Editing an antibody Fv against a tautomerase family protein

An arginine stood out on the helix at the centre of this site, its long, charged side chain set among a run of hydrophobic residues. The target was a tautomerase family protein from Actinomycetes. All structures and binding outcomes here were computed predictions, and none came from an assay.

Target sequence: MPAQASAPSVTFGIKEAAFSRPDADEIVARLVSGVTDAIVDVFGERVRDGVTVELVGTPAGRTGIGGVVVTS

Starting Fv: VH: QVQLVQSGPEVKKPGASVKVSCKASGYSFDVRTISWVRQAPGQGLEWLGWIMPIFGTTNYAQKFQGRVTMTTDTSTSTASMELRSLRSDDTAVYYCARGFLFFDDDFEAQMSNWFDPWGQGTLVTVSS VL: DIQMTQSPVSLSASVGDRVTITCRASQSIGSDLNWYQQKPGRAPKLLIYYASRLRTGGPSRFSGRGSETEFSLTISSLQPEDFATYYCQQSDSTPYTFGQGTKLEIK

Here is the predicted structure of the unmutated complex.
Amino acid sequence: MPAQASAPSVTFGIKEAAFSRPDADEIVARLVSGVTDAIVDVFGERVRDGVTVELVGTPAGRTGIGGVVVTS
Amino acid sequence: QVQLVQSGPEVKKPGASVKVSCKASGYSFDVRTISWVRQAPGQGLEWLGWIMPIFGTTNYAQKFQGRVTMTTDTSTSTASMELRSLRSDDTAVYYCARGFLFFDDDFEAQMSNWFDPWGQGTLVTVSS
Amino acid sequence: DIQMTQSPVSLSASVGDRVTITCRASQSIGSDLNWYQQKPGRAPKLLIYYASRLRTGGPSRFSGRGSETEFSLTISSLQPEDFATYYCQQSDSTPYTFGQGTKLEIK
Repeated sequence: MPAQASAPSVTFGIKEAAFSRPDADEIVARLVSGVTDAIVDVFGERVRDGVTVELVGTPAGRTGIGGVVVTS
Repeated sequence: QVQLVQSGPEVKKPGASVKVSCKASGYSFDVRTISWVRQAPGQGLEWLGWIMPIFGTTNYAQKFQGRVTMTTDTSTSTASMELRSLRSDDTAVYYCARGFLFFDDDFEAQMSNWFDPWGQGTLVTVSS
Repeated sequence: DIQMTQSPVSLSASVGDRVTITCRASQSIGSDLNWYQQKPGRAPKLLIYYASRLRTGGPSRFSGRGSETEFSLTISSLQPEDFATYYCQQSDSTPYTFGQGTKLEIK
């Protein structure tokens, strides 16, 4: 197969309240950078520029575990 | 070089608590999980839980829920695990291990989570 | 909880032998299967992750195969330093669980 696959892409769900922290912008920057570094450690430096990291805030009451909605 | 260096061995009586520490270096401490895994003498490996340092969120194996507390101090890159109400069958070597990805208790990432590296281990002996 | 069963529990082999250790999951775990090597008195070391990927810097004589419920670790030509206990571990869902181990001994 030709090596035309997209660079690694990672989406993380976190609680939406995490973005309301006073240090949220710094935390996001550290998460994006640190997750990118972790992916590069596995796949090699050549993937770095294409690594995509998305953080998605999930509101309370929008997560289900084992068929049961998590309230917090 | 990525390293996890653990605190020294502990000898405890039943009913006591123990706290094992794990100092990390050589990587971005905040964004990777730290798992705790134990191994009783001559036995296999048993996962106790993980902590995600940047948020302080934890996921404990149900067997240890209520007896274990995991914490981190990001300013010193140190993870700690406290096990309470010790019993003789808690005698084991306790390891910290770096996971690949962070997880929130309420929202799991889809990516696999292997352990690399491991700390050197801390022997905890619980005897009368 | 996902149970991980290794086979054999112990194995005697000679330097130069080809060795295969198997691991079965009680339910499908996709490719979320990792292998660790542990020598006496030492911490486990990651050897194979994601069923088949060799850890960077790991010896190329080690390979992993499998998916879903059936996995194997193969050592193509056993070296003296390979005598150890090997553990599989699923990382599909918490609690993360390990096989009971396979002790590989010199014959």

Binder residues are marked HC (heavy chain) or LC (light chain), and unmarked residues belong to the target. Numbering is sequential along each chain, not by an antibody scheme. The site comprised the helical face from Ile27 to Val42, including that arginine, Arg30, and a strand carrying Phe12 and Gly13. Each design was made from the best so far, the incumbent, and compared with it.

Design 1 was HC S28N+I54L+F100M. HC Ser28 in CDR-H1 had grazed Gly34 and Asp37, HC Ile54 in CDR-H2 had packed against Ile27 and Leu31, and HC Phe100 in CDR-H3 had covered Ala38, Ile39 and Val42. This variant was predicted to bind more tightly and became the incumbent. HC Asn28 hydrogen-bonded to Asp37, HC Leu54 added Arg30, and HC Met100 gave up Ile39. Framework HC Thr74 also gained a hydrogen bond to Arg30. The new polar contacts may have helped, but no edit was isolated.

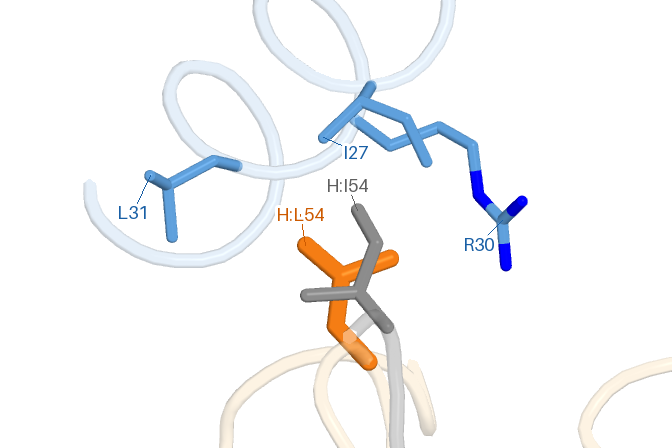
HC I54L beside Ile27, Arg30 and Leu31, with the old side chain gray, the new one orange and target residues blue. In every panel, a dashed line is a polar contact in that particular model; only those that persist from model to model count as bonds in the text.

Design 2 was HC V31W, at a CDR-H1 valine nestled against Leu31, Gly34 and Val35. Following the edit, the complex showed greatly impaired predicted binding. No reliable pose emerged. Glycine lets a partner approach the helix closely, probably too closely to leave room for an indole.

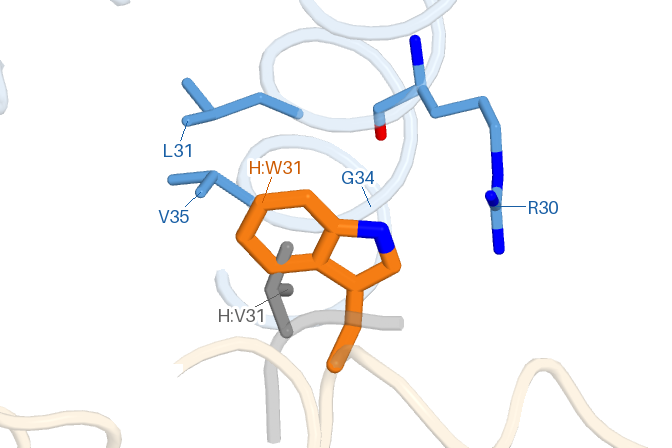
HC V31W with Arg30, Leu31, Gly34 and Val35.

Design 3 was HC N28T+R32Y+L54I. HC Asn28 had bonded to Asp37, HC Arg32 had lain on Ala38 and formed a salt bridge with Asp41, and HC Leu54 had touched Ile27, Arg30 and Leu31. When introduced, these edits severely impaired modelled binding. The pose was uncertain; losing the salt bridge was one plausible cause.

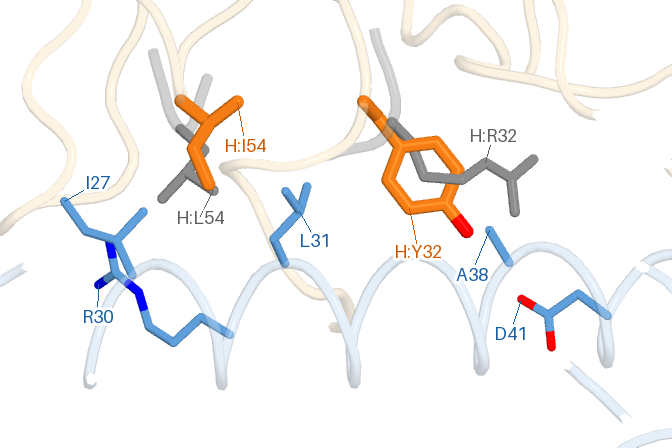
HC L54I+R32Y with Ile27, Arg30, Leu31, Ala38 and Asp41.

Design 4 combined HC F55Y+F103Y with LC Y49W. HC Phe55 had rested on Ile27, HC Phe103 had brushed Val35, and framework LC Tyr49 had no persistent contact. The changes sharply decreased predicted affinity. The binder could not be placed reliably, perhaps because the added hydroxyls suited hydrophobic surroundings poorly.

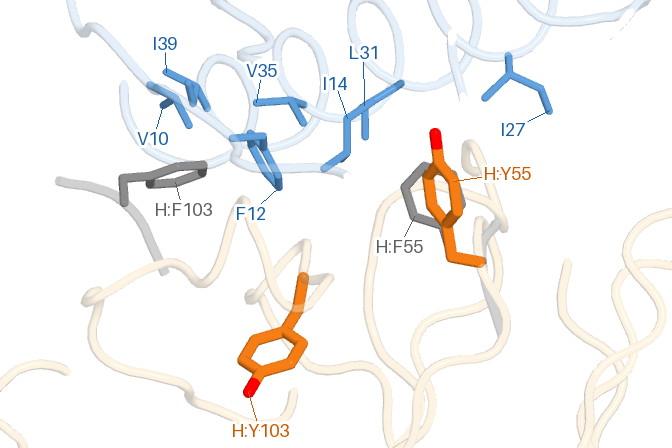
HC F55Y+F103Y overlaid on the earlier pose, near Phe12, Ile27, Leu31 and Val35.

Design 5 combined HC V31A+L54I with LC R53G. HC Val31 and HC Leu54 had flanked Leu31, while LC Arg53 in CDR-L2 had touched Met1. The variant was predicted to bind less tightly than the incumbent. Its pose was unresolved, though the smaller alanine may have underfilled the space over Gly34.

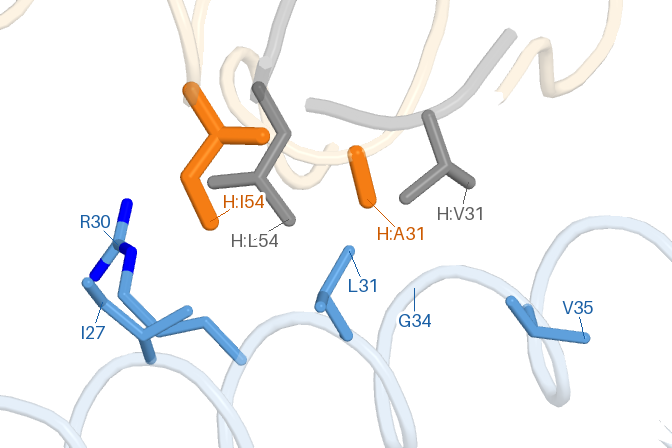
HC V31A+L54I with Ile27, Arg30, Leu31, Gly34 and Val35.

Design 6 was HC F103N, at the CDR-H3 ring that had only skimmed Val35. Following the edit, predicted binding improved, and this became the incumbent. HC Asn103 made no lasting contact, so the contacts did not explain the gain. A polar residue may simply have suited the loop better.

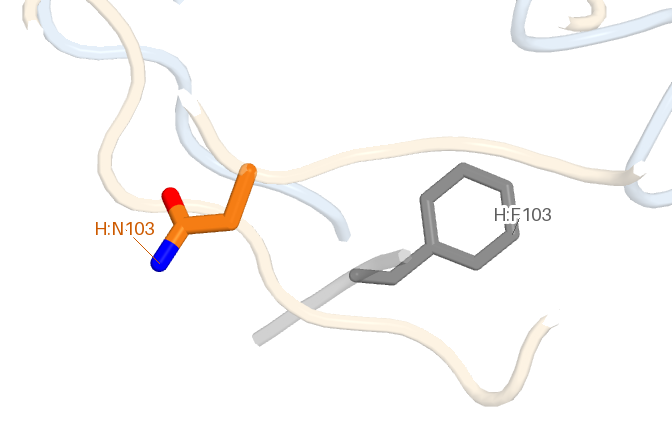
HC F103N with the old binder overlaid on the new pose, and no target residue close enough to draw.

Design 7 was HC D30Y+L54V+L101K. HC Asp30 had formed a salt bridge with Arg30, HC Leu54 had packed beside it, and HC Leu101 had met Val35 and Ala38. Together the edits badly impaired computed binding. No dependable pose remained. Removing the acid and putting a charge against nonpolar residues could both have been costly.

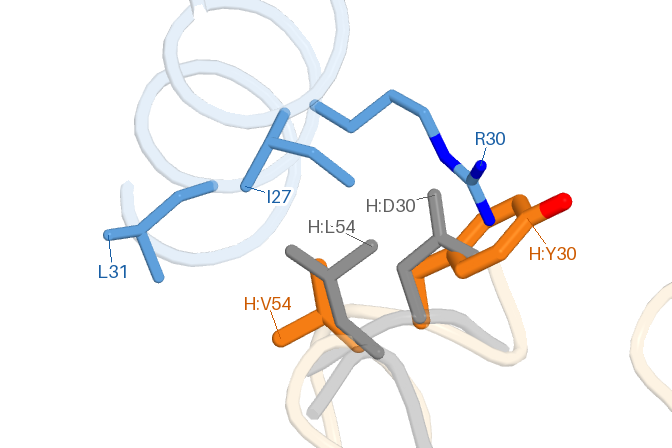
HC L54V+D30Y overlaid on the earlier pose, with Ile27, Arg30 and Leu31.

Design 8 was HC R98L+F107Y+E108T, all in CDR-H3. HC Arg98 had paired with Asp41. HC Phe107 had packed against Phe12, Ile14 and Leu31, with a backbone hydrogen bond to Gly13, which HC Glu108 also touched. The changes decreased predicted affinity. HC Leu98 and HC Tyr107 held no stable contacts, HC Thr108 only grazed Gly13, and HC Thr74 lost Arg30. The grip had apparently loosened on both helix and strand.

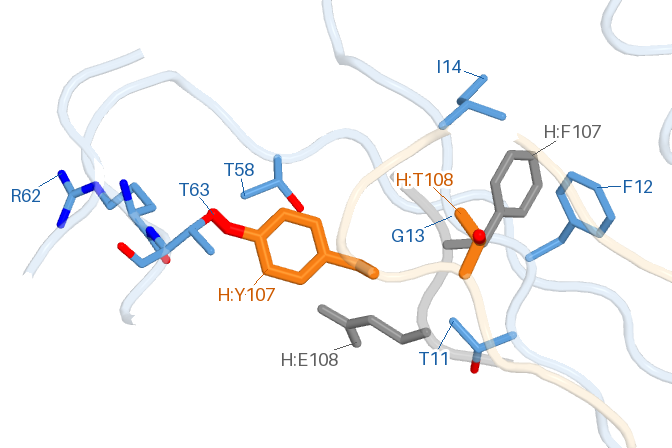
HC F107Y+E108T near Phe12, Gly13 and Ile14.

Design 9 was HC D30Y+L54D+D106S. HC Asp30 and HC Leu54 had bracketed Arg30, and HC Asp106 had touched Lys15 and bonded backbone to backbone with Ile14. This variant was predicted to bind far less tightly. It had no trustworthy pose. An acid probably could not replace leucine against Ile27 and Leu31, and the Arg30 salt-bridge partner was again missing.

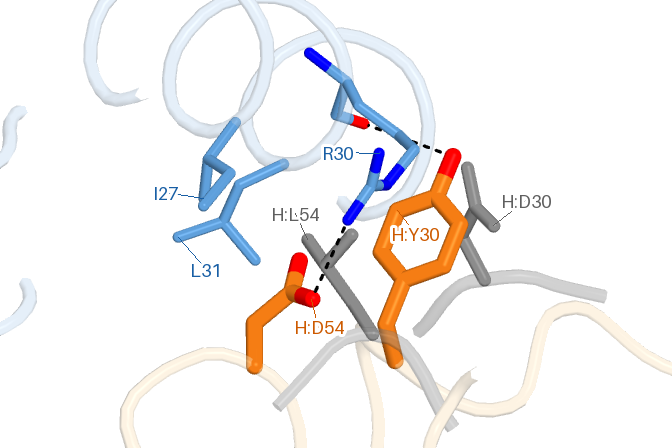
HC L54D+D30Y with Ile27, Arg30 and Leu31.

Design 10 was HC D30E+R32D+A109R. HC Asp30 had paired with Arg30, HC Arg32 with Asp41, and HC Ala109 had sat against Phe12. Following these edits, modelled binding was heavily impaired. The pose was undetermined, but repulsion between HC Asp32 and Asp41, or crowding by the new arginine, seemed plausible.

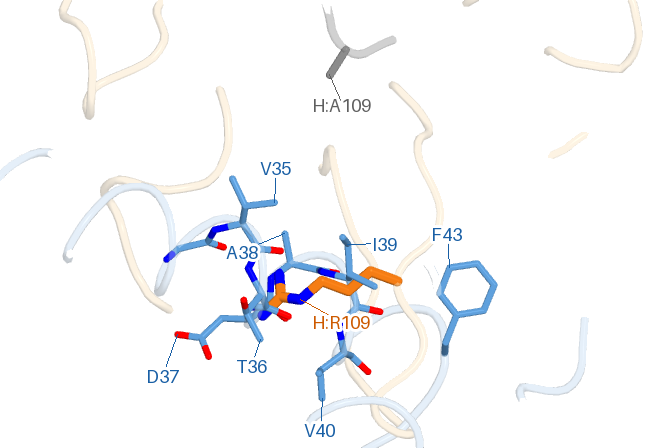
HC A109R overlaid on the earlier pose, near Val35, Ala38 and Ile39.

Design 11 was HC D106E, lengthening the acid that had met Ile14 and Lys15. When introduced, it had about no effect on predicted binding, and the incumbent stayed. HC Glu106 had no persistent contact, while HC Phe55 picked up Ile14. Either the changes offset each other or the original contacts mattered little.

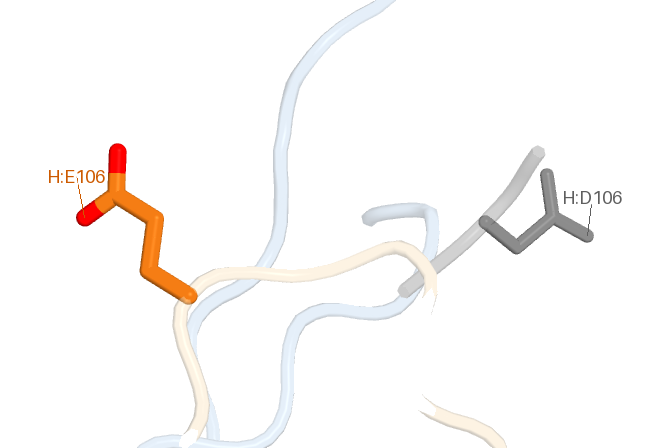
HC D106E with the old binder overlaid on the new pose, and no target residue within drawing range.

Design 12 was HC F55H, at the CDR-H2 ring lying on Ile27 and Leu31. The change greatly decreased predicted affinity. No convincing pose was found, and the polar imidazole was probably a poor match for these aliphatic side chains.

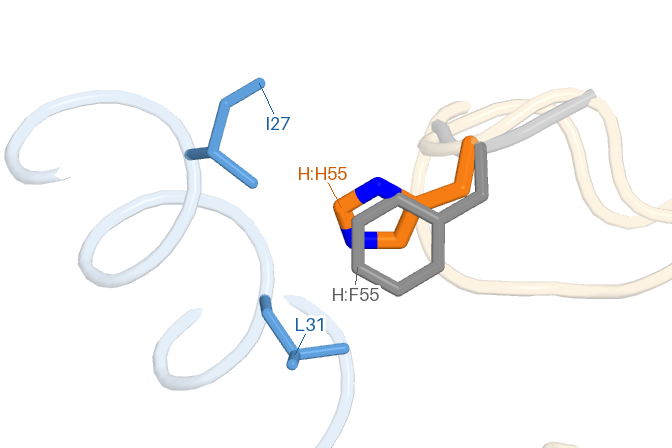
HC F55H overlaid on the earlier pose, with Ile27 and Leu31.

Design 13 was HC F55M+F102K. HC Phe55 had packed on the same pair, and HC Phe102 had no regular contact. The variant was predicted to bind more tightly and became the incumbent. HC Met55 lightly touched Ala18, Ile27 and Leu31. HC Lys102 packed against Phe12 and hydrogen-bonded to the Gly13 backbone, and HC Met52 also reached Phe12. Lysine offers both a hydrocarbon stem and a donor tip, which may have suited the strand, although neither edit was tried alone.

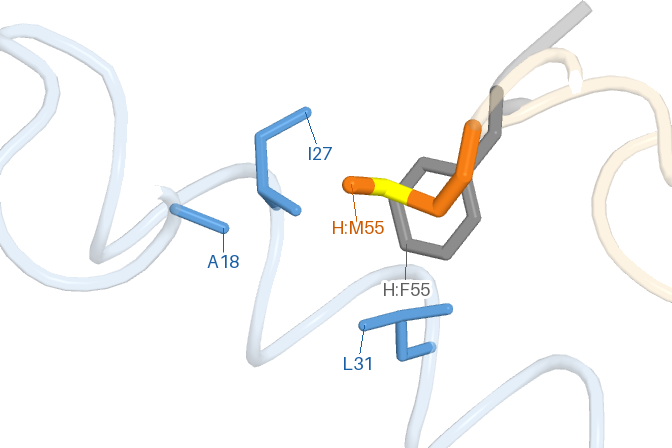
HC F55M with Ala18, Ile27 and Leu31.

Design 14 was HC V31P. The valine by then touched Phe12 as well as Leu31, Gly34 and Val35. Following the edit, the complex showed much poorer predicted binding. HC Pro31 kept Gly34 and Val35 but lost Phe12 and Leu31, and HC Asn28 gained Gly34. Proline likely filled the space less well and may have constrained the loop.

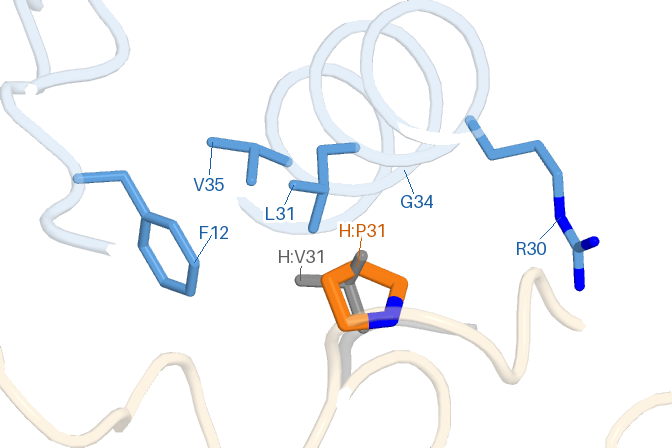
HC V31P with Phe12, Leu31, Gly34 and Val35.

Design 15 was HC D30L+L101N, replacing the Arg30 salt-bridge partner and the leucine on Val35. These edits strongly impaired computed binding. No pose was credible. Each probably mismatched its surroundings, one offering hydrocarbon to a charge and the other an amide to hydrocarbon.

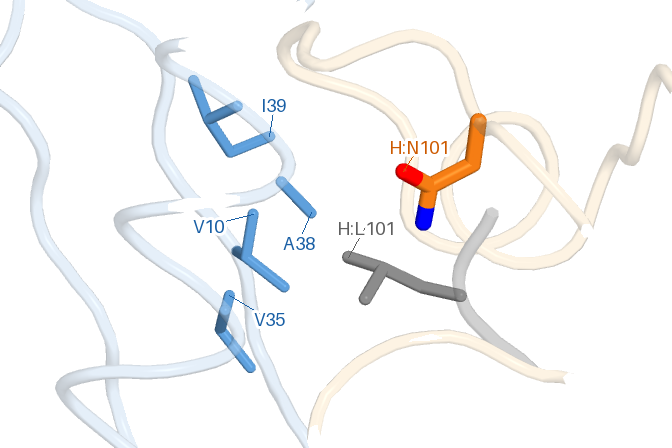
HC L101N overlaid on the earlier pose, near Val10, Val35, Ala38 and Ile39.

Design 16 was HC L54F, at the leucine among Ile27, Arg30 and Leu31. The change steeply decreased predicted affinity. The pose became unreliable. Since phenylalanine is also hydrophobic, shape seemed the likelier problem.

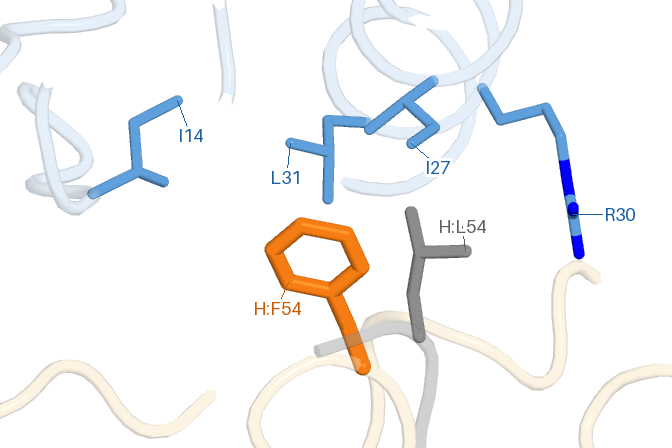
HC L54F with Ile14, Ile27, Arg30 and Leu31.

Design 17 was HC N28D+M55Y. HC Asn28 had bonded to Asp37, and HC Met55 had skimmed Ala18, Ile27 and Leu31. The variant was predicted to bind much less tightly. It lacked a well-defined pose. Aspartate would face a like charge, and tyrosine again brought a polar group to a nonpolar patch.

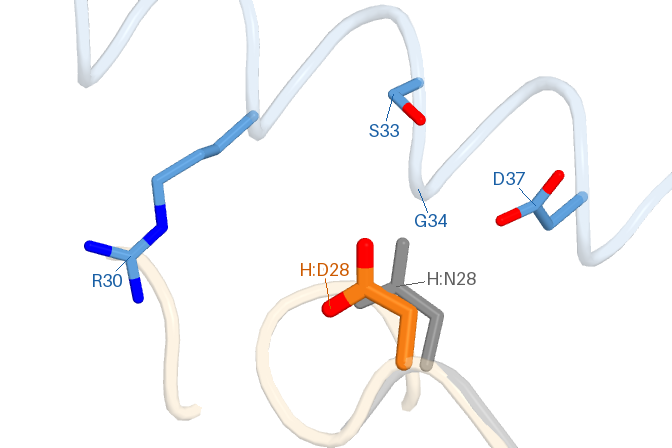
HC N28D overlaid on the earlier pose, with Arg30, Ser33, Gly34 and Asp37.

Design 18 was HC V31R+R32K. HC Val31 had filled the space over Gly34, and HC Arg32 had spanned Ala38 to reach Asp41. Following the edits, predicted binding was severely impaired. No firm pose resulted. Lysine preserved the charge, so the bulky HC Arg31 was the likelier cause, though it was not isolated.

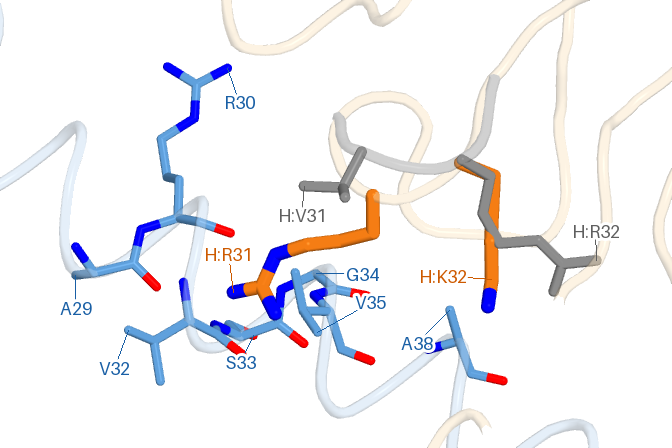
HC V31R+R32K overlaid on the earlier pose, near Arg30, Gly34, Val35 and Ala38.

Design 13 was the overall best, carrying HC S28N+I54L+F55M+F100M+F102K+F103N. It was predicted to bind far better than the start, with a moderately confident interface.

Final Fv: VH: QVQLVQSGPEVKKPGASVKVSCKASGYNFDVRTISWVRQAPGQGLEWLGWIMPLMGTTNYAQKFQGRVTMTTDTSTSTASMELRSLRSDDTAVYYCARGMLKNDDDFEAQMSNWFDPWGQGTLVTVSS VL: DIQMTQSPVSLSASVGDRVTITCRASQSIGSDLNWYQQKPGRAPKLLIYYASRLRTGGPSRFSGRGSETEFSLTISSLQPEDFATYYCQQSDSTPYTFGQGTKLEIK

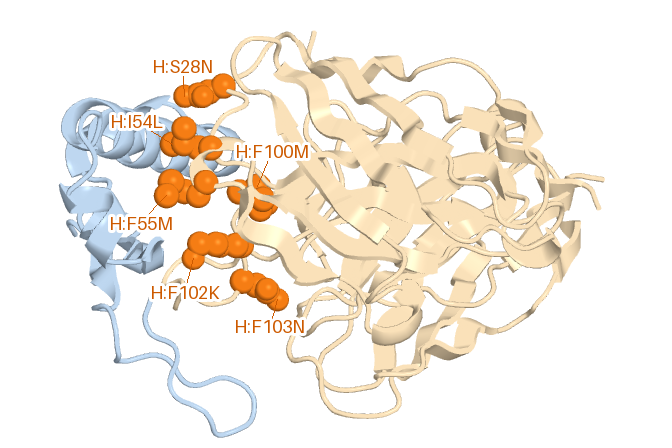
The final complex, with the target pale blue, the binder pale orange and side chains differing from the start as orange spheres.

The predictions favored a closely fitted aliphatic core, supplied by the heavy chain. It had HC Val31 over Gly34 and HC Leu54 against Ile27 and Leu31, and single edits at either position were very costly. HC Met100, HC Leu101, HC Met111 and HC Trp114 covered the nonpolar stretch from Val35 to Val42.

Around that core, the favored design matched the helix's charges, with HC Asp30 for Arg30, HC Arg32 and HC Arg98 for Asp41, and the neutral donor HC Asn28 for Asp37. It also had HC Lys102 and HC Met52 at the strand, nonpolar HC Met55 near Ile27 and a small polar residue at HC 103. Apart from the HC 103 result, these preferences rested on combined edits or modelled contacts and were less certain. The predictions argued against bulk or proline at HC 31, an aromatic ring at HC 54, polar rings at HC 55, and removing or reversing the charge pairs.